# Editing a minibinder against a Bacillota UPF0340 protein

An alanine in one of the target's strands offers its backbone for hydrogen bonding, and three consecutive residues of the starting binder gather around it. The target is the UPF0340 protein SAMN05216245_11116 from Bacillota, and the design is a 63-residue minibinder. All structures and effects here are computed rather than measured, with each effect drawn from a comparison of predicted interfaces.

Target sequence: MELAQIAAAVTSAAEELIAAAQPKPGRIFVLGCSTSEVLGSKIGTARSPETAEAILTALLAVTRAHGLYLAVQCCEHLNRALVVEEAAMDAFGLTQVTVHPVPEAGGSAASRAYELFARPVVVESVTADLGMDIGQTLIGMHLKRVAVPVRLRVKTVGEAILTAARTRPPLIGGERAKYF

Starting binder: MKNKNMLRAQDLMLAADKYDDLRYVHAMMMGFMAYVEEEYGKDVDDLTDEEFDKAIAYFLSQH

Folding the sequences together gives this model.
């Protein structure tokens, strides 16, 4: 899988998801990404840092163009905490945690986000309006309820399965309630 | 593929998801991981096909 194809897939998927979700500016887009799943059968070729950079550079360009904050989920070893810009932490009152993500504990995507963000911080959790999960990293805990799955034309990034979600307000009440 | 069983679990849970809510699906996936660790002493991806089929069928029948 070539890096240009990975970047194009991420761009196309993110644009389609944003079109479906119609998020207002200033909202959070969460990414979970396993570069080992993206590389799949090519994992022994040790191209994880370049793969992570291609994905993040593409996604940062898209999210910035739409006025969204990007939150990048760390691996399970860091309790799936997220790398965000300090401004996002301040805007949403997020709880900072003490850790510096590295590929071995945090994962390649989160480590690279920590290097690419202007004022990176790590936060315990977010409540994002939309998100993409590249390689089944289980981002659901970081999405607002209800986190509606979105079927995208792009099904994979590299060899990794792509899962995406937007959000909607939950229905409240029951049979007597009016929702329109 | 290293995540074969986790992929199968997600596909089955998405198909069974009557709430149309990825938060629920991923909570179920984490619950399944905990169930497998407790009952089999293994990670989901370390289960044999027979173990996985039995574990997922039982888990979904209880949830």
């Amino acid at each position: 899988m070539e890096l240009a194809q990975i970047a194009a897939a991420v761009t196309s998927a993110a644009e389609e998801l944003i079109a479906a979700a119609q998020p207002k500016p200033g909202r959070i887009f969460v990414l979970g990404c396993s570069t080992s799943e993206v590389l799949g059968s090519k994992i022994g070729t040790a191209r994880s840092p370049e793969t992570a950079e291609a994905i993040l550079t593409a996604l940062l360009a898209v999210t910035r163009a739409h006025g969204l904050y990007l939150a990048v989920q760390c691996c399970e070893h860091l309790n799936r905490a997220l790398v965000v810009e300090e401004a996002a932490m301040d805007a949403f009152g997020l709880t900072q945690v003490t850790v510096h993500p590295v590929p071995e504990a945090g994962g390649s995507a989160a480590s690279r986000a920590y290097e690419l963000f202007a004022r990176p911080v790590v936060v315990e959790s977010v409540t994002a309006d939309l998100g993409m999960d590249i390689g089944q990293t289980l981002i659901g805990m970081h999405l607002k309820r209800v986190a509606v799955p979105v079927r995208l034309r792009v099904k994979t990034v590299g060899e990794a399965i792509l899962t995406a979600a937007r959000t909607r307000p939950p229905l409240i009440g029951g049979e007597r309630a009016k929702y329109f | 593929m290293k995540n074969k069983n986790m992929l199968r679990a997600q596909d089955l849970m998405l198909a069974a998801d009557k709430y149309d809510d990825l938060r629920y699906v991923h909570a179920m996936m984490m619950g399944f991981m905990a169930y497998v660790e407790e009952e089999y002493g293994k990670d989901v991806d370390d289960l044999t096909d027979e173990e996985f089929d039995k574990a997922i069928a039982y888990f979904l029948s209880q949830h």

That alanine is target A147, met by binder D21, L22 and R23 where a loop enters helix 2. Further along this helix, binder H26 and M29 lie against target L138, while helix 1 reaches target Q136, I161 and T163. Each step edits the reference, meaning the best design so far. Edits always refer to the binder.

## Step 1. M1R and L22E

Against the reference, M1R with L22E likely loses on binding by a wide margin. Binder M1, at the N terminus, has no lasting contact. Binder L22 pairs its backbone with target A147 and rests against target A147, T163 and A165. The variant cannot be placed reliably on the target. A carboxylate on this largely nonpolar patch is a plausible cause, though the two edits are not separated. Both are dropped.

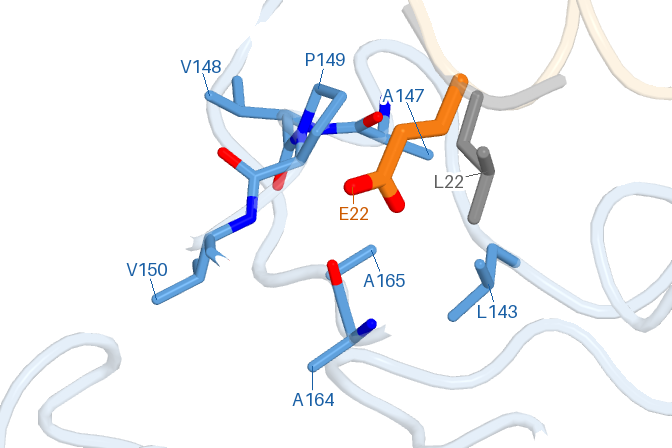
L22E laid onto the reference pose, with the old side chain gray, the new one orange and target residues, including A147, P149 and A165, blue. Throughout, dashed lines are the polar contacts of just the one model drawn; the text follows the consensus of the predictions, so the two can differ.

## Step 2. L14I

Adding L14I to the binder is expected to make binding weaker. In helix 1, L14 only grazes target P149, yet the isoleucine variant has no dependable pose. So light a contact explains little, although a β-branched side chain may suit the helix less well. Leucine stays.

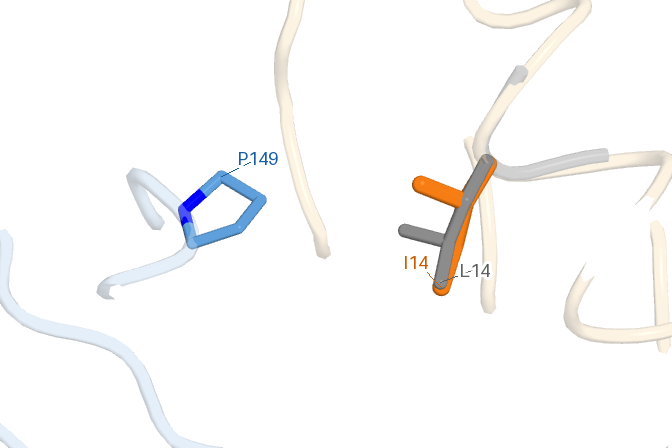
L14I laid onto the reference pose beside target P149.

## Step 3. L7Y and D21E

Once L7Y and D21E are made, the predicted interaction is severely undermined. Binder L7, in helix 1, lies against target Q136 and I161. Binder D21 touches target V146 and hydrogen bonds to the backbone of target A147. Both replacements are longer and might overrun these sites, but the variant's placement is too uncertain to tell. Neither is kept.

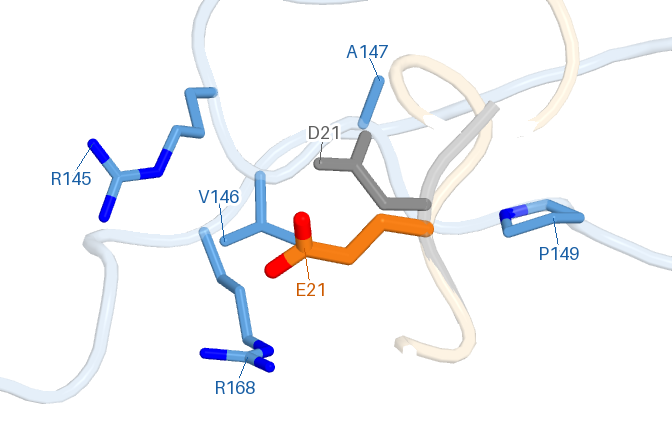
D21E laid onto the reference pose near target V146, A147 and R168.

## Step 4. M33Q

Introducing M33Q decreases the binder's predicted affinity. In helix 2, M33 brushes target L138, and with glutamine no clear binding mode emerges. In the starting pose, a polar amide may be a poor substitute for this small hydrophobic contact. The reference is unchanged.

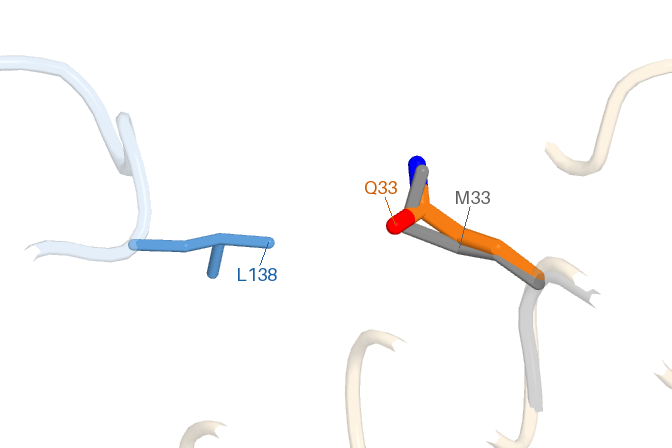
M33Q laid onto the reference pose beside target L138.

## Step 5. N3S

Relative to the reference, N3S is predicted to give a poorer binder. In the binder's N-terminal loop, N3 leans on target E37. Serine may be too short to keep that contact, though the variant yields no trustworthy pose to confirm it. Asparagine stays.

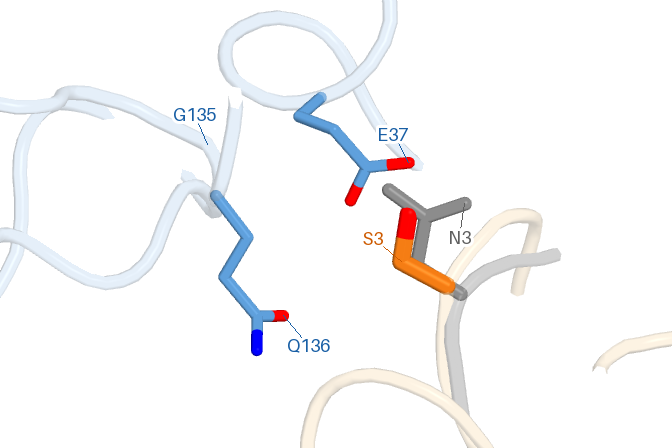
N3S laid onto the reference pose near target E37, G135 and Q136.

## Step 6. L22F and R23L

Computed binding strength for the L22F and R23L variant is lower than for the reference. Binder L22 sits among small target side chains, while binder R23 lies along target L143, R145 and A147 and hydrogen bonds to the L143 backbone. The variant's pose is unresolved. Phenylalanine may crowd its site, and a leucine side chain cannot donate arginine's hydrogen bond, so either could be responsible. Both are discarded.

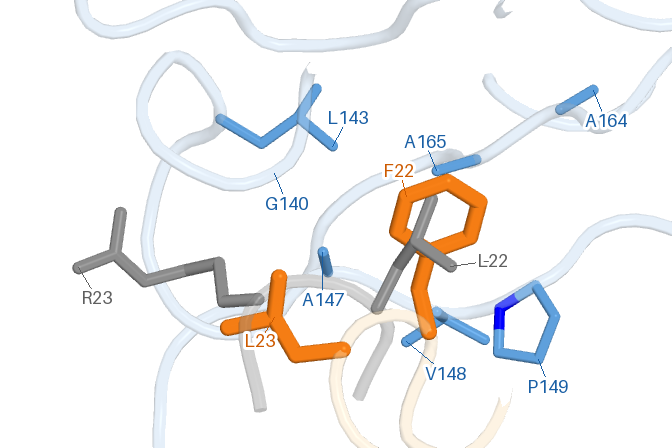
L22F and R23L with target G140, L143, A147 and A165.

## Step 7. M13L and H26Y

Against the reference, M13L with H26Y wins on predicted binding. Position 13, in helix 1, makes no lasting contact with either side chain. In helix 2, H26 rests on target L138 and G140 and hydrogen bonds to the backbone of target I139 and G140. Y26 keeps the L138 and I139 contacts and adds a hydrogen bond to target D133, probably because its hydroxyl reaches further than histidine can.

The whole binder also shifts. Its M1 now meets target T156, and its N3 reaches target I161 and the E159 backbone. Binder M6 and L7 let go of target Q136, and binder D21 loses its bond to target A147. Tyrosine looks the likelier contributor, but this step alone cannot assign credit. Both edits enter the reference.

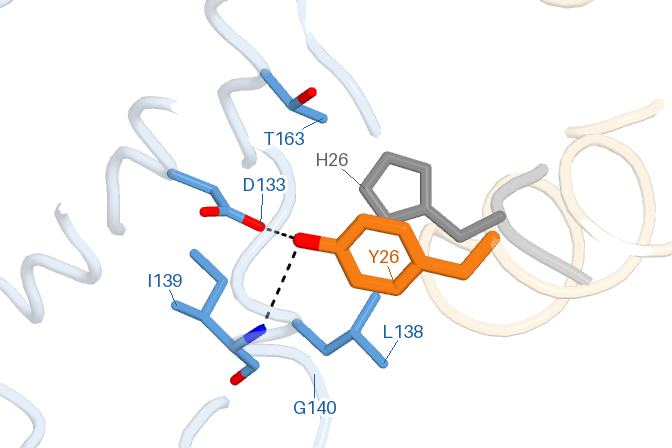
H26Y, with the old binder laid onto the new pose, near target D133, L138 and I139.

## Step 8. Y24V and M33Q

Adding Y24V and M33Q is expected to make binding tighter. Neither helix 2 position holds a stable target contact before or after, so contacts do not explain the gain. M33Q alone is unfavorable in step 4, but M33 no longer brushes target L138 in this reference. Its replacement may now cost less, or Y24V may outweigh the cost. Both edits are carried forward.

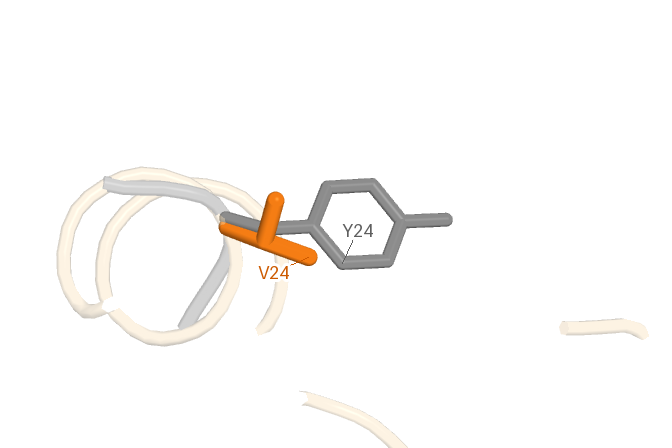
Y24V, with no target residue close enough to be drawn.

## Step 9. D11W

Once D11W is made, the modelled interaction is greatly weakened. In helix 1, D11 forms salt bridges with target R151 and K155. The tryptophan variant finds no convincing pose, plausibly because a bulky neutral ring replaces the charge that complements these basic residues. The edit is dropped.

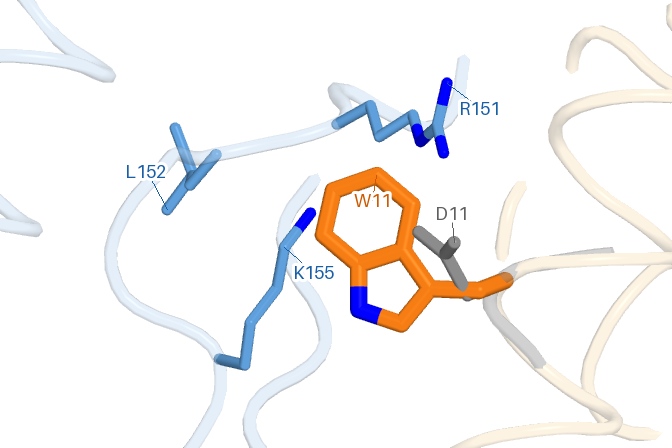
D11W laid onto the reference pose near target R151, L152 and K155.

## Step 10. L7K and Q10F

Introducing L7K and Q10F sharply decreases predicted affinity. Binder L7 now rests against target K155 and I161. One helical turn on, binder Q10 hydrogen bonds to target T163 and the L162 backbone. The variant's placement is unreliable. Lysine would bring a like charge toward target K155, and phenylalanine cannot make glutamine's bonds, so both may contribute. Neither is kept.

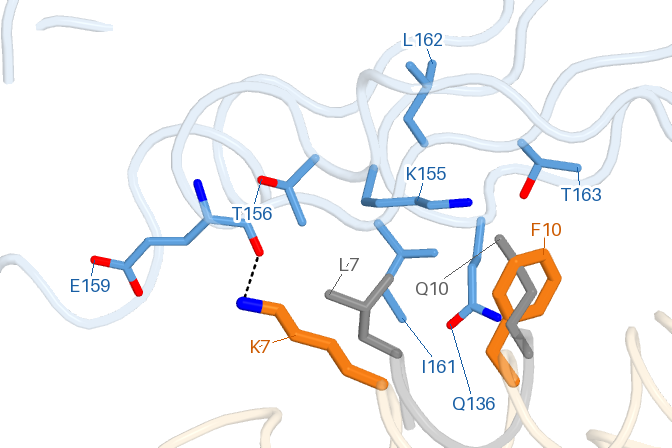
Q10F and L7K with target K155, I161, L162 and T163.

## Step 11. L14F and D21A

Relative to the reference, L14F with D21A is predicted to give a far poorer binder. Binder L14 now sits against target P149 and R151, and the loop residue D21 against target V146. With the edits, no pose is well supported. The ring may be too large, or alanine may give up useful contact and loop support, and the pair leaves this open. The reference stands.

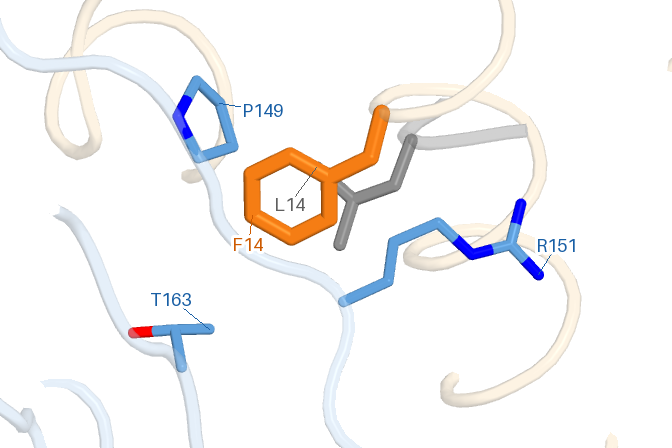
L14F with target P149, R151 and T163.

## Step 12. D11R and D20G

Computed binding strength for the D11R and D20G variant is much lower than for the reference. Binder D11 pairs with target R151 and K155, and binder D20 forms a salt bridge with target R168. One charge is reversed and the other removed, leaving no settled pose. Lost charge complementarity would agree with step 9, though glycine could also loosen the loop. Both edits are dropped.

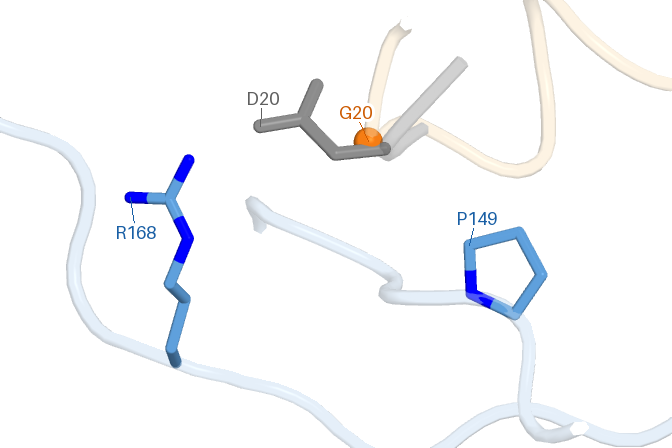
D20G laid onto the reference pose near target P149 and R168.

## Step 13. Y26H

Against the reference, Y26H loses heavily on predicted binding. The restored histidine still touches target L138 but lacks tyrosine's hydrogen bonds to target D133 and the I139 backbone. Other contacts rearrange: binder D21 regains its bond to target A147, for example, while binder N3 loses one to target E37. This reversal isolates position 26 and supports tyrosine as a source of the gain in step 7. Y26 stays.

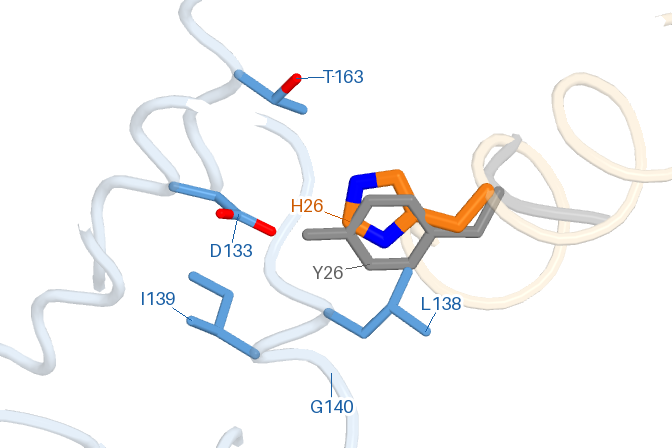
Y26H with target D133, L138, I139 and G140.

## Step 14. L7M

Adding L7M is expected to leave binding about the same. Leucine contacts target K155 and I161, whereas methionine contacts target K155 and T156. Elsewhere, binder L22 loses target P149 and binder R23 loses target G140. A flexible nonpolar chain of similar size seems able to trade one neighbor for another here. With no clear gain, the reference keeps L7.

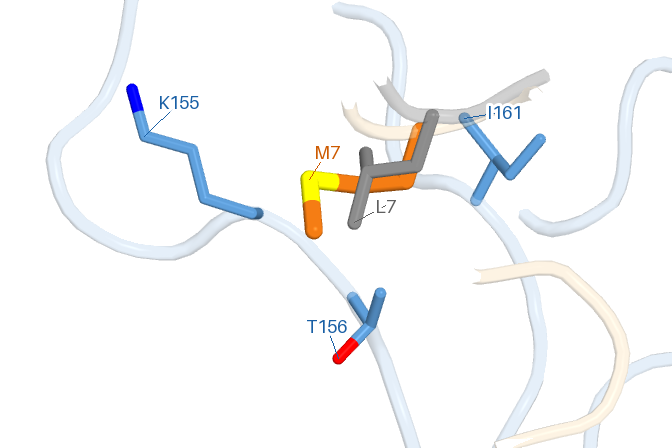
L7M with target K155, T156 and I161.

## Step 15. Q10F

Once Q10F is made on its own, the predicted interaction is undermined. Phenylalanine still lies against target T163, but the hydrogen bonds to that residue and to the target L162 backbone are gone. Binder L22 also loses packing with target A147 and P149, although binder D21 gains contact with A147. Packing alone apparently cannot replace the amide's bonds. The loss is milder than in step 10, which suggests that L7K adds its own penalty there. Q10 stays.

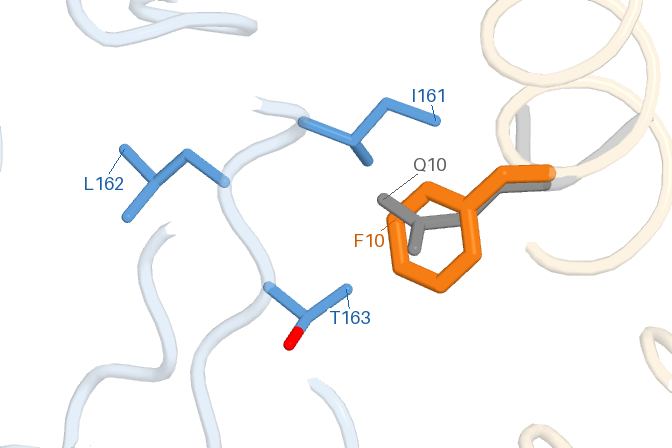
Q10F with target I161, L162 and T163.

## Step 16. D11E

Introducing D11E increases the binder's predicted affinity. Glutamate keeps the salt bridges to target R151 and K155 and also lies against the K155 side chain. Binder D21 gains packing and a hydrogen bond with target A147, while binder L22 moves its packing from target A147 to T163. The extra methylene probably adds reach and surface while preserving the charge that tryptophan and arginine remove. D11E is kept.

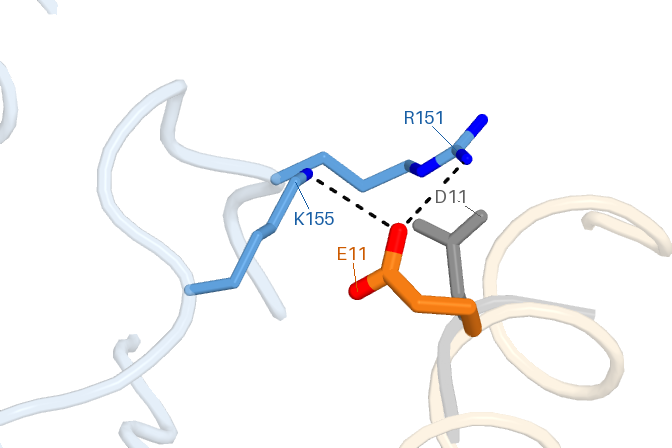
D11E with target R151 and K155.

## The resulting design

The best design comes from step 16 and carries D11E, M13L, Y24V, H26Y and M33Q. Its predicted binding is far better than that of the start, and its interface is modelled with confidence.

Final binder: MKNKNMLRAQELLLAADKYDDLRVVYAMMMGFQAYVEEEYGKDVDDLTDEEFDKAIAYFLSQH

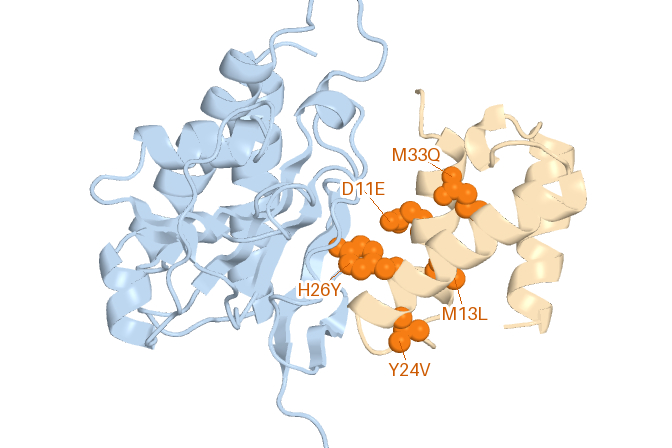
The whole final complex, with the target pale blue, the binder pale orange and the side chains that differ from the start as orange spheres.

## What this target wants from a binder

On helix 2, the predictions favor tyrosine at position 26, where one side chain covers target L138 and bonds to target D133 and the I139 backbone. Binder L22 fills the patch formed by target I139, P149, T163 and A165 and pairs its backbone with target A147. On either side, binder D21 and R23 hydrogen bond to the target's backbone. These three residues are only ever edited alongside another, so their individual requirements are less certain.

On helix 1, the predictions favor an acid at position 11, glutamate over aspartate, facing target R151 and K155. They also favor glutamine at 10 to bond with target L162 and T163, leucine or methionine at 7, and leucine at 14 against target P149. In the preceding loop, asparagine at 3 bonds to target E37 and the E159 backbone.

Single edits predict weaker binding with histidine at 26, tryptophan at 11, phenylalanine at 10, isoleucine at 14 or serine at 3. Paired edits add more tentative warnings against charge or bulk at 22, positive charge at 7 or 11, and removal of the loop acids at 20 and 21. Overall, the predictions favor medium-sized nonpolar side chains on the target's hydrophobic patches, hydrogen bonds to its exposed backbone, and acids opposite its basic residues.